# Fitting a nanobody to steroid Delta-isomerase

An aspartate sits among the oily side chains of a pocket in our target, the steroid Delta-isomerase of *Comamonas testosteroni*. The binder is a nanobody of 115 residues, with binding loops called CDR1, CDR2 and CDR3. Every structure and binding outcome here is a computer prediction rather than a measurement.

Target sequence: MNTPEHMTAVVQRYVAALNAGDLDGIVALFADDATVEDPVGSEPRSGTAAIREFYANSLKLPLAVELTQEVRAVANEAAFAFTVSFEYQGRKTVVAPIDHFRFNGAGKVVSMRALFGEKNIHAGA

Starting nanobody: QLQLVESGGGLVQAGGSMRLSCAASRNFHSYDVGWHRQAPGKQRELVAKIFVRVTDYADSVKGRFTISRDNTKNTVYLQMNSLKVEDTAVYYCAARYFFDDPPYWGQGTQVTVSS

Modelled complex:
Amino acid sequence: MNTPEHMTAVVQRYVAALNAGDLDGIVALFADDATVEDPVGSEPRSGTAAIREFYANSLKLPLAVELTQEVRAVANEAAFAFTVSFEYQGRKTVVAPIDHFRFNGAGKVVSMRALFGEKNIHAGA
Amino acid sequence: QLQLVESGGGLVQAGGSMRLSCAASRNFHSYDVGWHRQAPGKQRELVAKIFVRVTDYADSVKGRFTISRDNTKNTVYLQMNSLKVEDTAVYYCAARYFFDDPPYWGQGTQVTVSS
Repeated sequence: MNTPEHMTAVVQRYVAALNAGDLDGIVALFADDATVEDPVGSEPRSGTAAIREFYANSLKLPLAVELTQEVRAVANEAAFAFTVSFEYQGRKTVVAPIDHFRFNGAGKVVSMRALFGEKNIHAGA
Repeated sequence: QLQLVESGGGLVQAGGSMRLSCAASRNFHSYDVGWHRQAPGKQRELVAKIFVRVTDYADSVKGRFTISRDNTKNTVYLQMNSLKVEDTAVYYCAARYFFDDPPYWGQGTQVTVSS
């Protein structure tokens, strides 16, 4: 049952797992047939192997991930605003997406879509 | 899958100018995009790169080459001015989504600078 409390807890576990570099913890949140579209407009990554590879690549550098607003969770969907901070090519980089999760009947994420464009990427000096 | 196609290469006399294009099959506004070149008998080297609005250049091309991006056309350009014979190479476009490995590569375009 996808209560708002369950969906919010999944978002919080996703954020915590990213911060901890916990690849298995991230992948465990997704259904076996889930898709990850990151960013929106790219070819979705489909299935456990592709999703694991995507997040393994993301975790090559330590990430600082922070929710910036309360999670919106209703029906079988959640959306959340957050920042991801890391050092890339010697520069501090902050990406500020809004992500969307859709959940299946078992409470697993079946679809993740990351909404951000060029204006939501801040590469400092 | 992201596909990259380079164009704009050819023959040019020393002191001349040429613009290369790297067209992407999808939007790649969040990609780190680089131009590399490989001259005969040499290792492939990074020439210029652009990430969002931040650019970086190899010392050998600073002041002569300019990388730019037009996200409405899904294209990255390399403007090459004051060309020298030593700029002769196959030029390759590469794009990487943040930490993803390996990067996507184009097929390359030949630039030949004659004296």

Residues are numbered sequentially along each chain, without an antibody numbering scheme. Each step mutates the running best nanobody and is compared with it.

## The rim of the site

Would F51Y+P102R disrupt binding to the target? No, the pair is predicted to enhance it and enters the running best. In CDR2, Phe51 lies against the target's Tyr88, Thr93 and Ala123, and Tyr51 trades Thr93 for Arg91. In CDR3, Pro102 has no steady contact, while Arg102 comes near the target's Arg45, a like charge. These contacts do not explain the gain, and this step cannot credit either mutation alone.

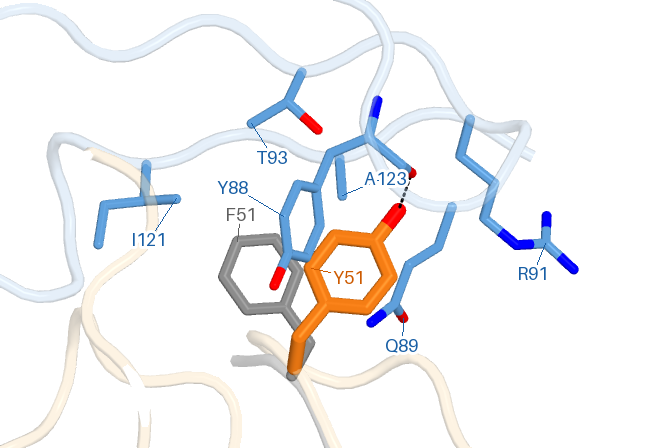
F51Y is shown near the target's Tyr88, Arg91, Thr93 and Ala123, with the old side chain gray, the new one orange and target residues blue. Each close-up shows one of several predicted models, with close polar atoms joined by dashes; the discussion ignores those that don't recur across predictions.

Do you think D100F pushes affinity up or down? Down, in the prediction, so Asp100 stays. This CDR3 aspartate forms a salt bridge with the target's Arg45, hydrogen bonds to its Asn57 and touches its Phe54. Phenylalanine rests against the latter two but makes neither polar bond, which probably accounts for the loss.

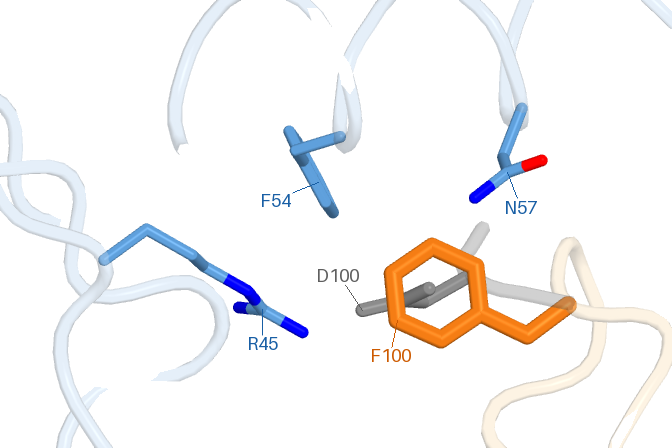
D100F is shown with the target's Arg45, Phe54 and Asn57.

Can you tell whether D101Q improves or worsens binding? Neither; it looks neutral in the model and is not kept. Asp101 in CDR3 touches the target's Asn57 and pairs with its Lys60. Glutamine gives up that salt bridge for a hydrogen bond to the Asn57 backbone, apparently an even exchange.

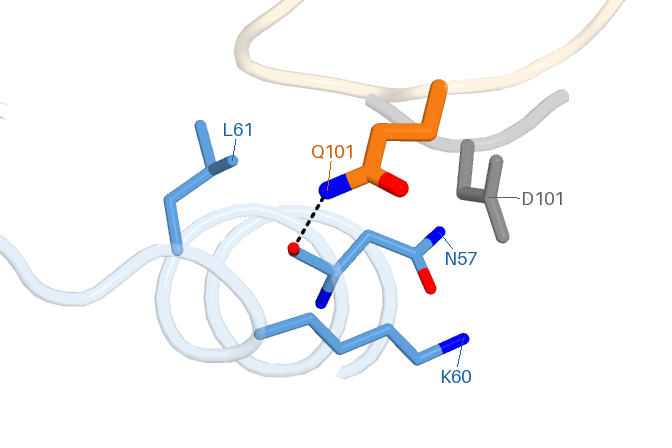
D101Q appears beside the target's Asn57, Lys60 and Leu61.

Would V54E+R96H disrupt binding? Yes, predicted binding weakens, and the pair is dropped. Binder position 54, in CDR2, leans on the target's Arg91 as either valine or glutamate. Position 96, in CDR3, only grazes the target's Tyr88 before and after. Contacts shift elsewhere, with the binder's Phe99 leaving the target's Leu61, but no clear cause emerges.

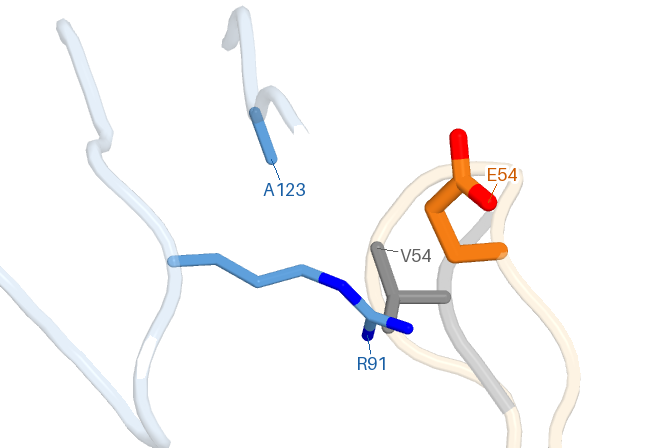
V54E is drawn with the target's Arg91 and Ala123.

## CDR3 and the pocket

Which way would you expect F99V to push affinity? Far down, the model says, so Phe99 remains. Its ring nestles among the target's Phe54, Leu61, Val84, Phe86 and Val95, while its backbone hydrogen bonds to the target's Ser58. Valine reaches only Phe54, Asn57 and Ser58 on the target. Although hydrophobic, it seems too short to fill the pocket.

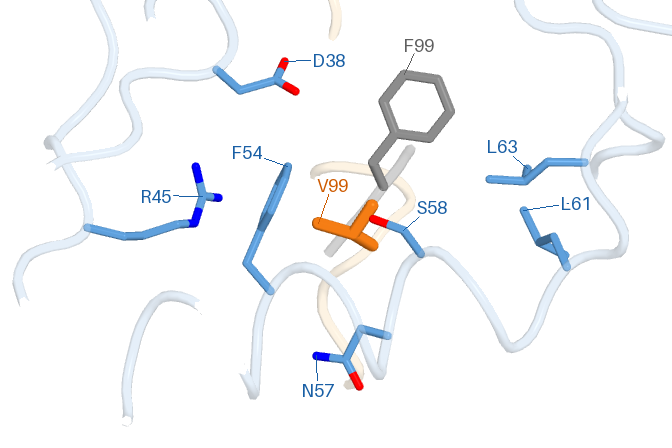
F99V is shown among target residues including Phe54, Asn57, Ser58 and Leu61.

Does Y97L improve or worsen binding? It greatly worsens predicted binding and is discarded. The binder's Tyr97 hydrogen bonds to the pocket's aspartate, Asp38, and fits against that residue and the target's Pro39, Phe54 and Phe116. Leucine keeps only the Pro39 contact. A ring tipped with a hydroxyl likely suits an acid in hydrophobic surroundings, and leucine offers neither feature.

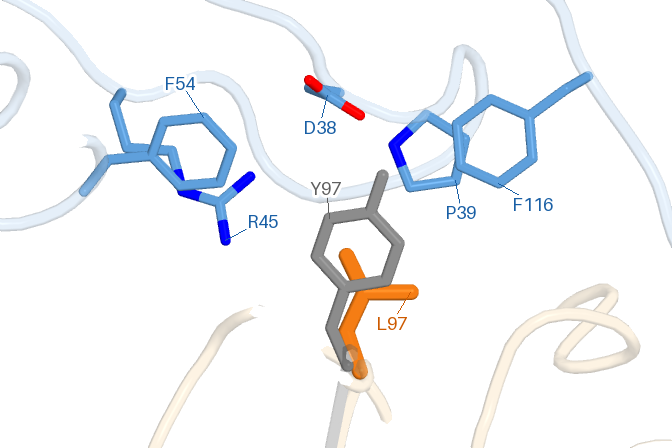
Y97L appears with the target's Asp38, Pro39, Phe54 and Phe116.

Would R96I disrupt binding? No, computed binding improves slightly, and Ile96 joins the running best. The binder's Arg96 merely brushes the target's Tyr88, and isoleucine has no lasting target contact, so the contacts leave this small gain unexplained.

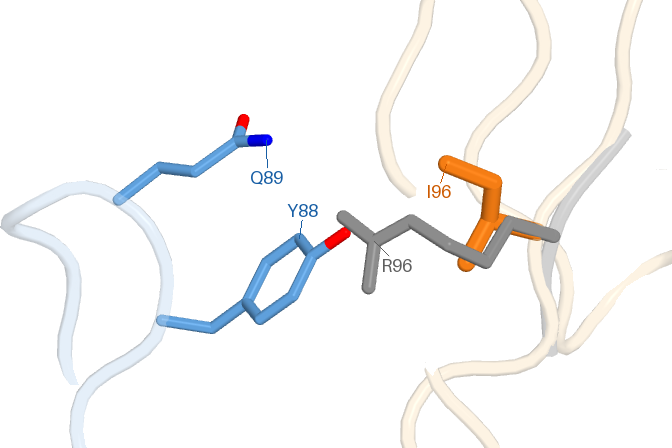
R96I is drawn near the target's Tyr88 and Gln89.

In your opinion, does H29R+Y97V move affinity up or down? Sharply down, by prediction, and neither mutation is kept. Beforehand, His29 in CDR1 touches the target's Gly117 and Glu118 and hydrogen bonds to the latter's backbone, while Tyr97 engages the target's Asp38. The mutant cannot be placed reliably, so its contacts are unknown. Given Y97L, losing the tyrosine is a plausible cause, though Arg29 may contribute.

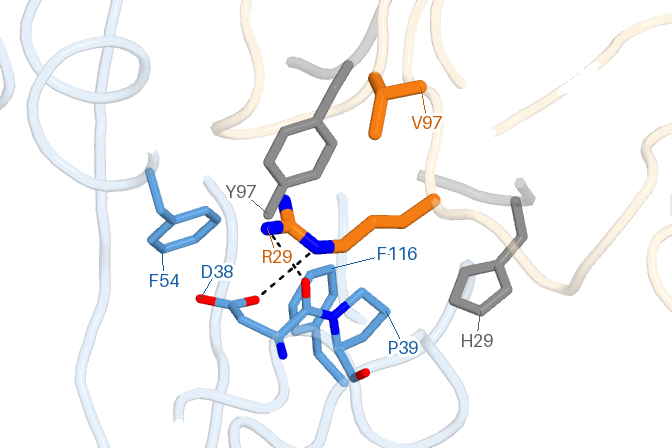
H29R+Y97V is shown with the target's Asp38, Pro39, Phe54 and Phe116, the old binder laid onto the new pose.

## The strands beside the pocket

Can you say whether V54E alone improves or worsens binding? Neither, according to the model, so the binder keeps Val54. Glutamate preserves valine's contact with the target's Arg91 and adds a salt bridge, perhaps offset by the cost of taking water away from the charges. This casts suspicion on R96H in the earlier pair, although the running best has changed since then.

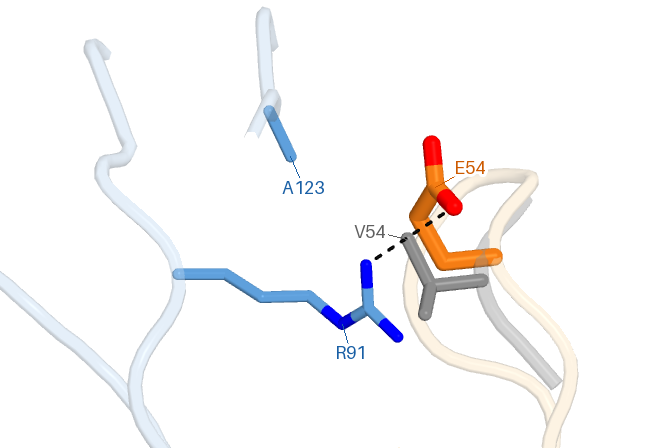
V54E is shown beside the target's Arg91 and Ala123.

Would H29F+F98P disrupt binding? No, it enhances predicted binding, and both mutations carry forward. The binder's Phe29 loses histidine's hydrogen bond but extends its contacts from the target's Gly117 and Glu118 to Phe116 and Ile121. In CDR3, Phe98 touches the target's Phe86 and Ile121, whereas Pro98 meets its Tyr88. Broader hydrophobic contact from CDR1 may help, as may a stiffer CDR3, but this step does not separate them.

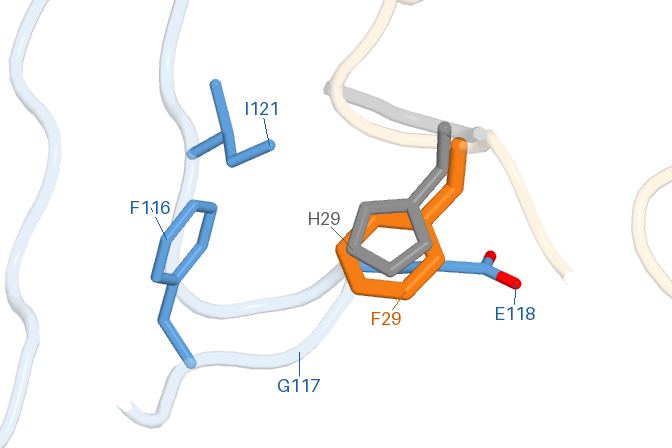
H29F appears with the target's Phe116, Gly117, Glu118 and Ile121.

Does Y51F nudge affinity up or down, would you guess? Slightly up in the model, so the original phenylalanine returns to the running best. Both rings touch the target's Tyr88, Thr93 and Ala123, and phenylalanine also reaches its Ile121. The hydroxyl seems unnecessary here. That hints that P102R drives the first step's gain, but the intervening mutations leave room for doubt.

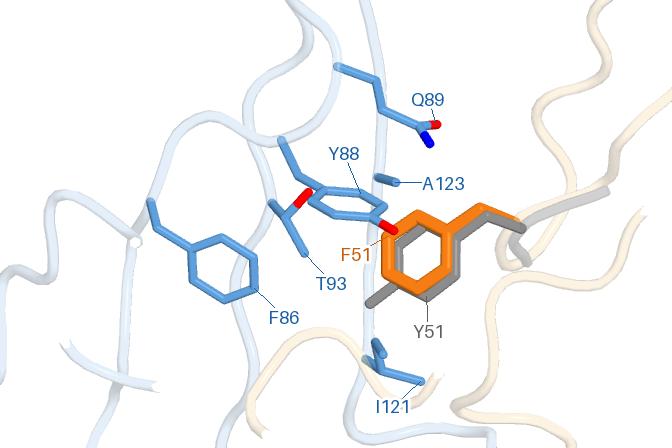
Y51F is drawn among the target's Tyr88, Thr93, Ile121 and Ala123.

## Where CDR1 and CDR3 meet the target's loops

Can you tell whether F29T+Y97Q improves or worsens binding? Predicted binding is far worse, and the running best stands. The binder's Thr29 retains only the target's Glu118 from the patch that phenylalanine covers. Gln97 hydrogen bonds to the target's Arg45 but loses tyrosine's contacts around Asp38. Two rings disappear together, and either loss could matter.

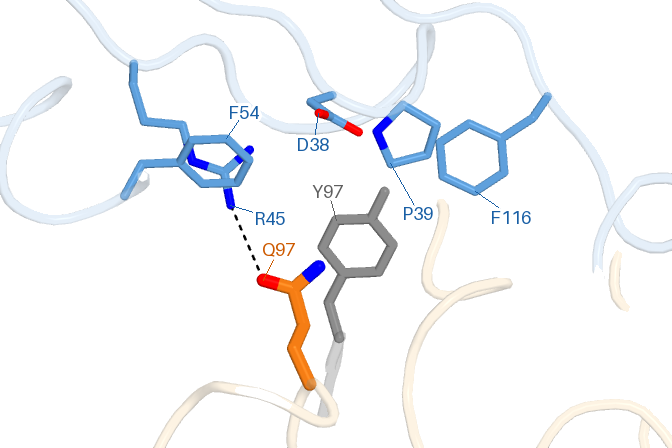
Y97Q is shown with the target's Asp38, Pro39, Arg45, Phe54 and Phe116.

Would D56Y+D100Y disrupt binding? Yes, severely in the prediction, so both aspartates stay. Asp56 in CDR2 forms a salt bridge with the target's Arg91, while Tyr56 finds no steady partner. The binder's Tyr100 hydrogen bonds to the target's Arg45 and touches its Asn57, but lacks aspartate's salt bridge. Losing both charge pairs is a likely cause, consistent with D100F, though the share due to D56Y is unknown.

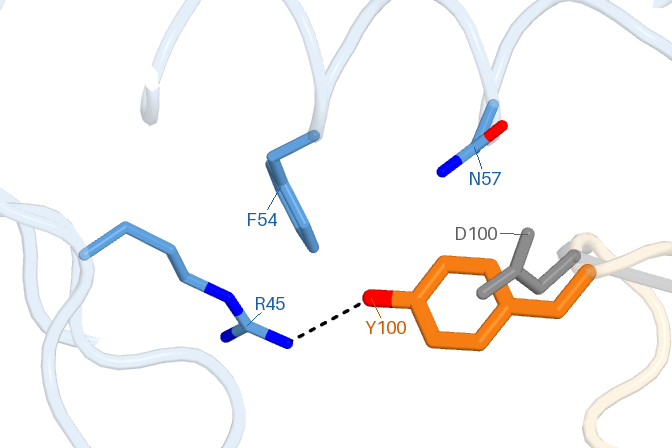
D100Y appears with the target's Arg45, Phe54 and Asn57, the old binder laid onto the new pose.

Do you expect F29I to push affinity up or down? Down, as computed, so the binder keeps Phe29. Isoleucine touches the target's Glu118 but loses its Phe116, Gly117 and Ile121. A flat ring apparently spans this surface better than a branched hydrophobic side chain does.

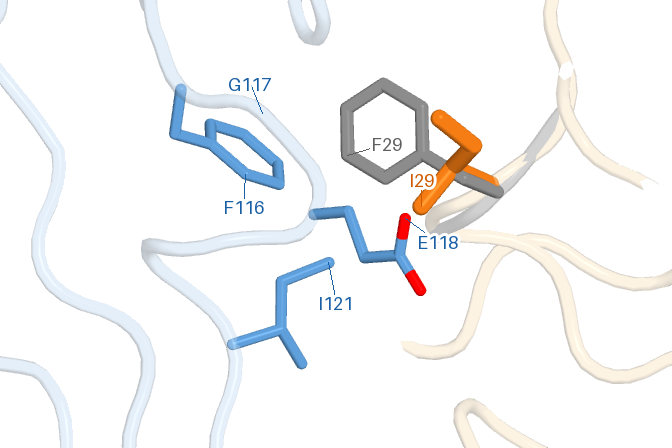
F29I is drawn against the target's Phe116, Gly117, Glu118 and Ile121.

## The whole interface

The best design overall carries H29F+R96I+F98P+P102R. Its predicted binding is far better than the starting nanobody's, and its interface is modelled with confidence.

Final sequence: QLQLVESGGGLVQAGGSMRLSCAASRNFFSYDVGWHRQAPGKQRELVAKIFVRVTDYADSVKGRFTISRDNTKNTVYLQMNSLKVEDTAVYYCAAIYPFDDRPYWGQGTQVTVSS

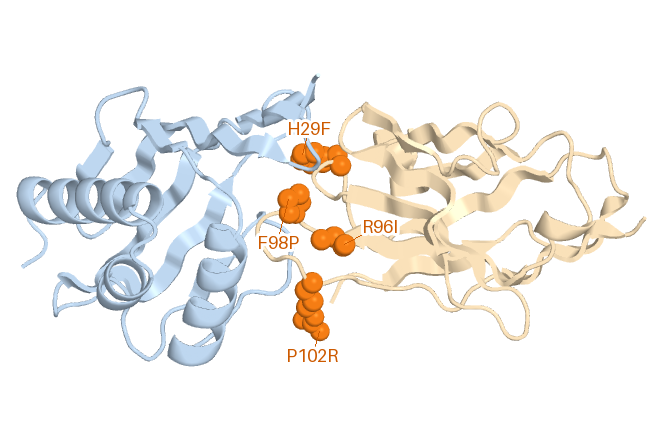
The final complex shows the target in pale blue and the binder in pale orange, with side chains that differ from the start as orange spheres.

The predictions favor a binder anchored by CDR3, with tyrosine at 97 to reach the target's Asp38, phenylalanine at 99 to fill the hydrophobic pocket, and aspartate at 100 to pair with the target's Arg45. Beside that core, they favor phenylalanine at binder position 29 and, slightly, at 51. Isoleucine at 96 helps a little, while the binder's Pro98, Arg102 and Asp56 are supported only by paired mutations.

Salt bridges appear unequal in value, since adding one at binder position 54 or trading one away at 101 leaves predicted binding about the same. The changes to avoid, by these predictions, are smaller, nonaromatic side chains at 29, 97 or 99, and an aromatic ring in place of the acid at 100.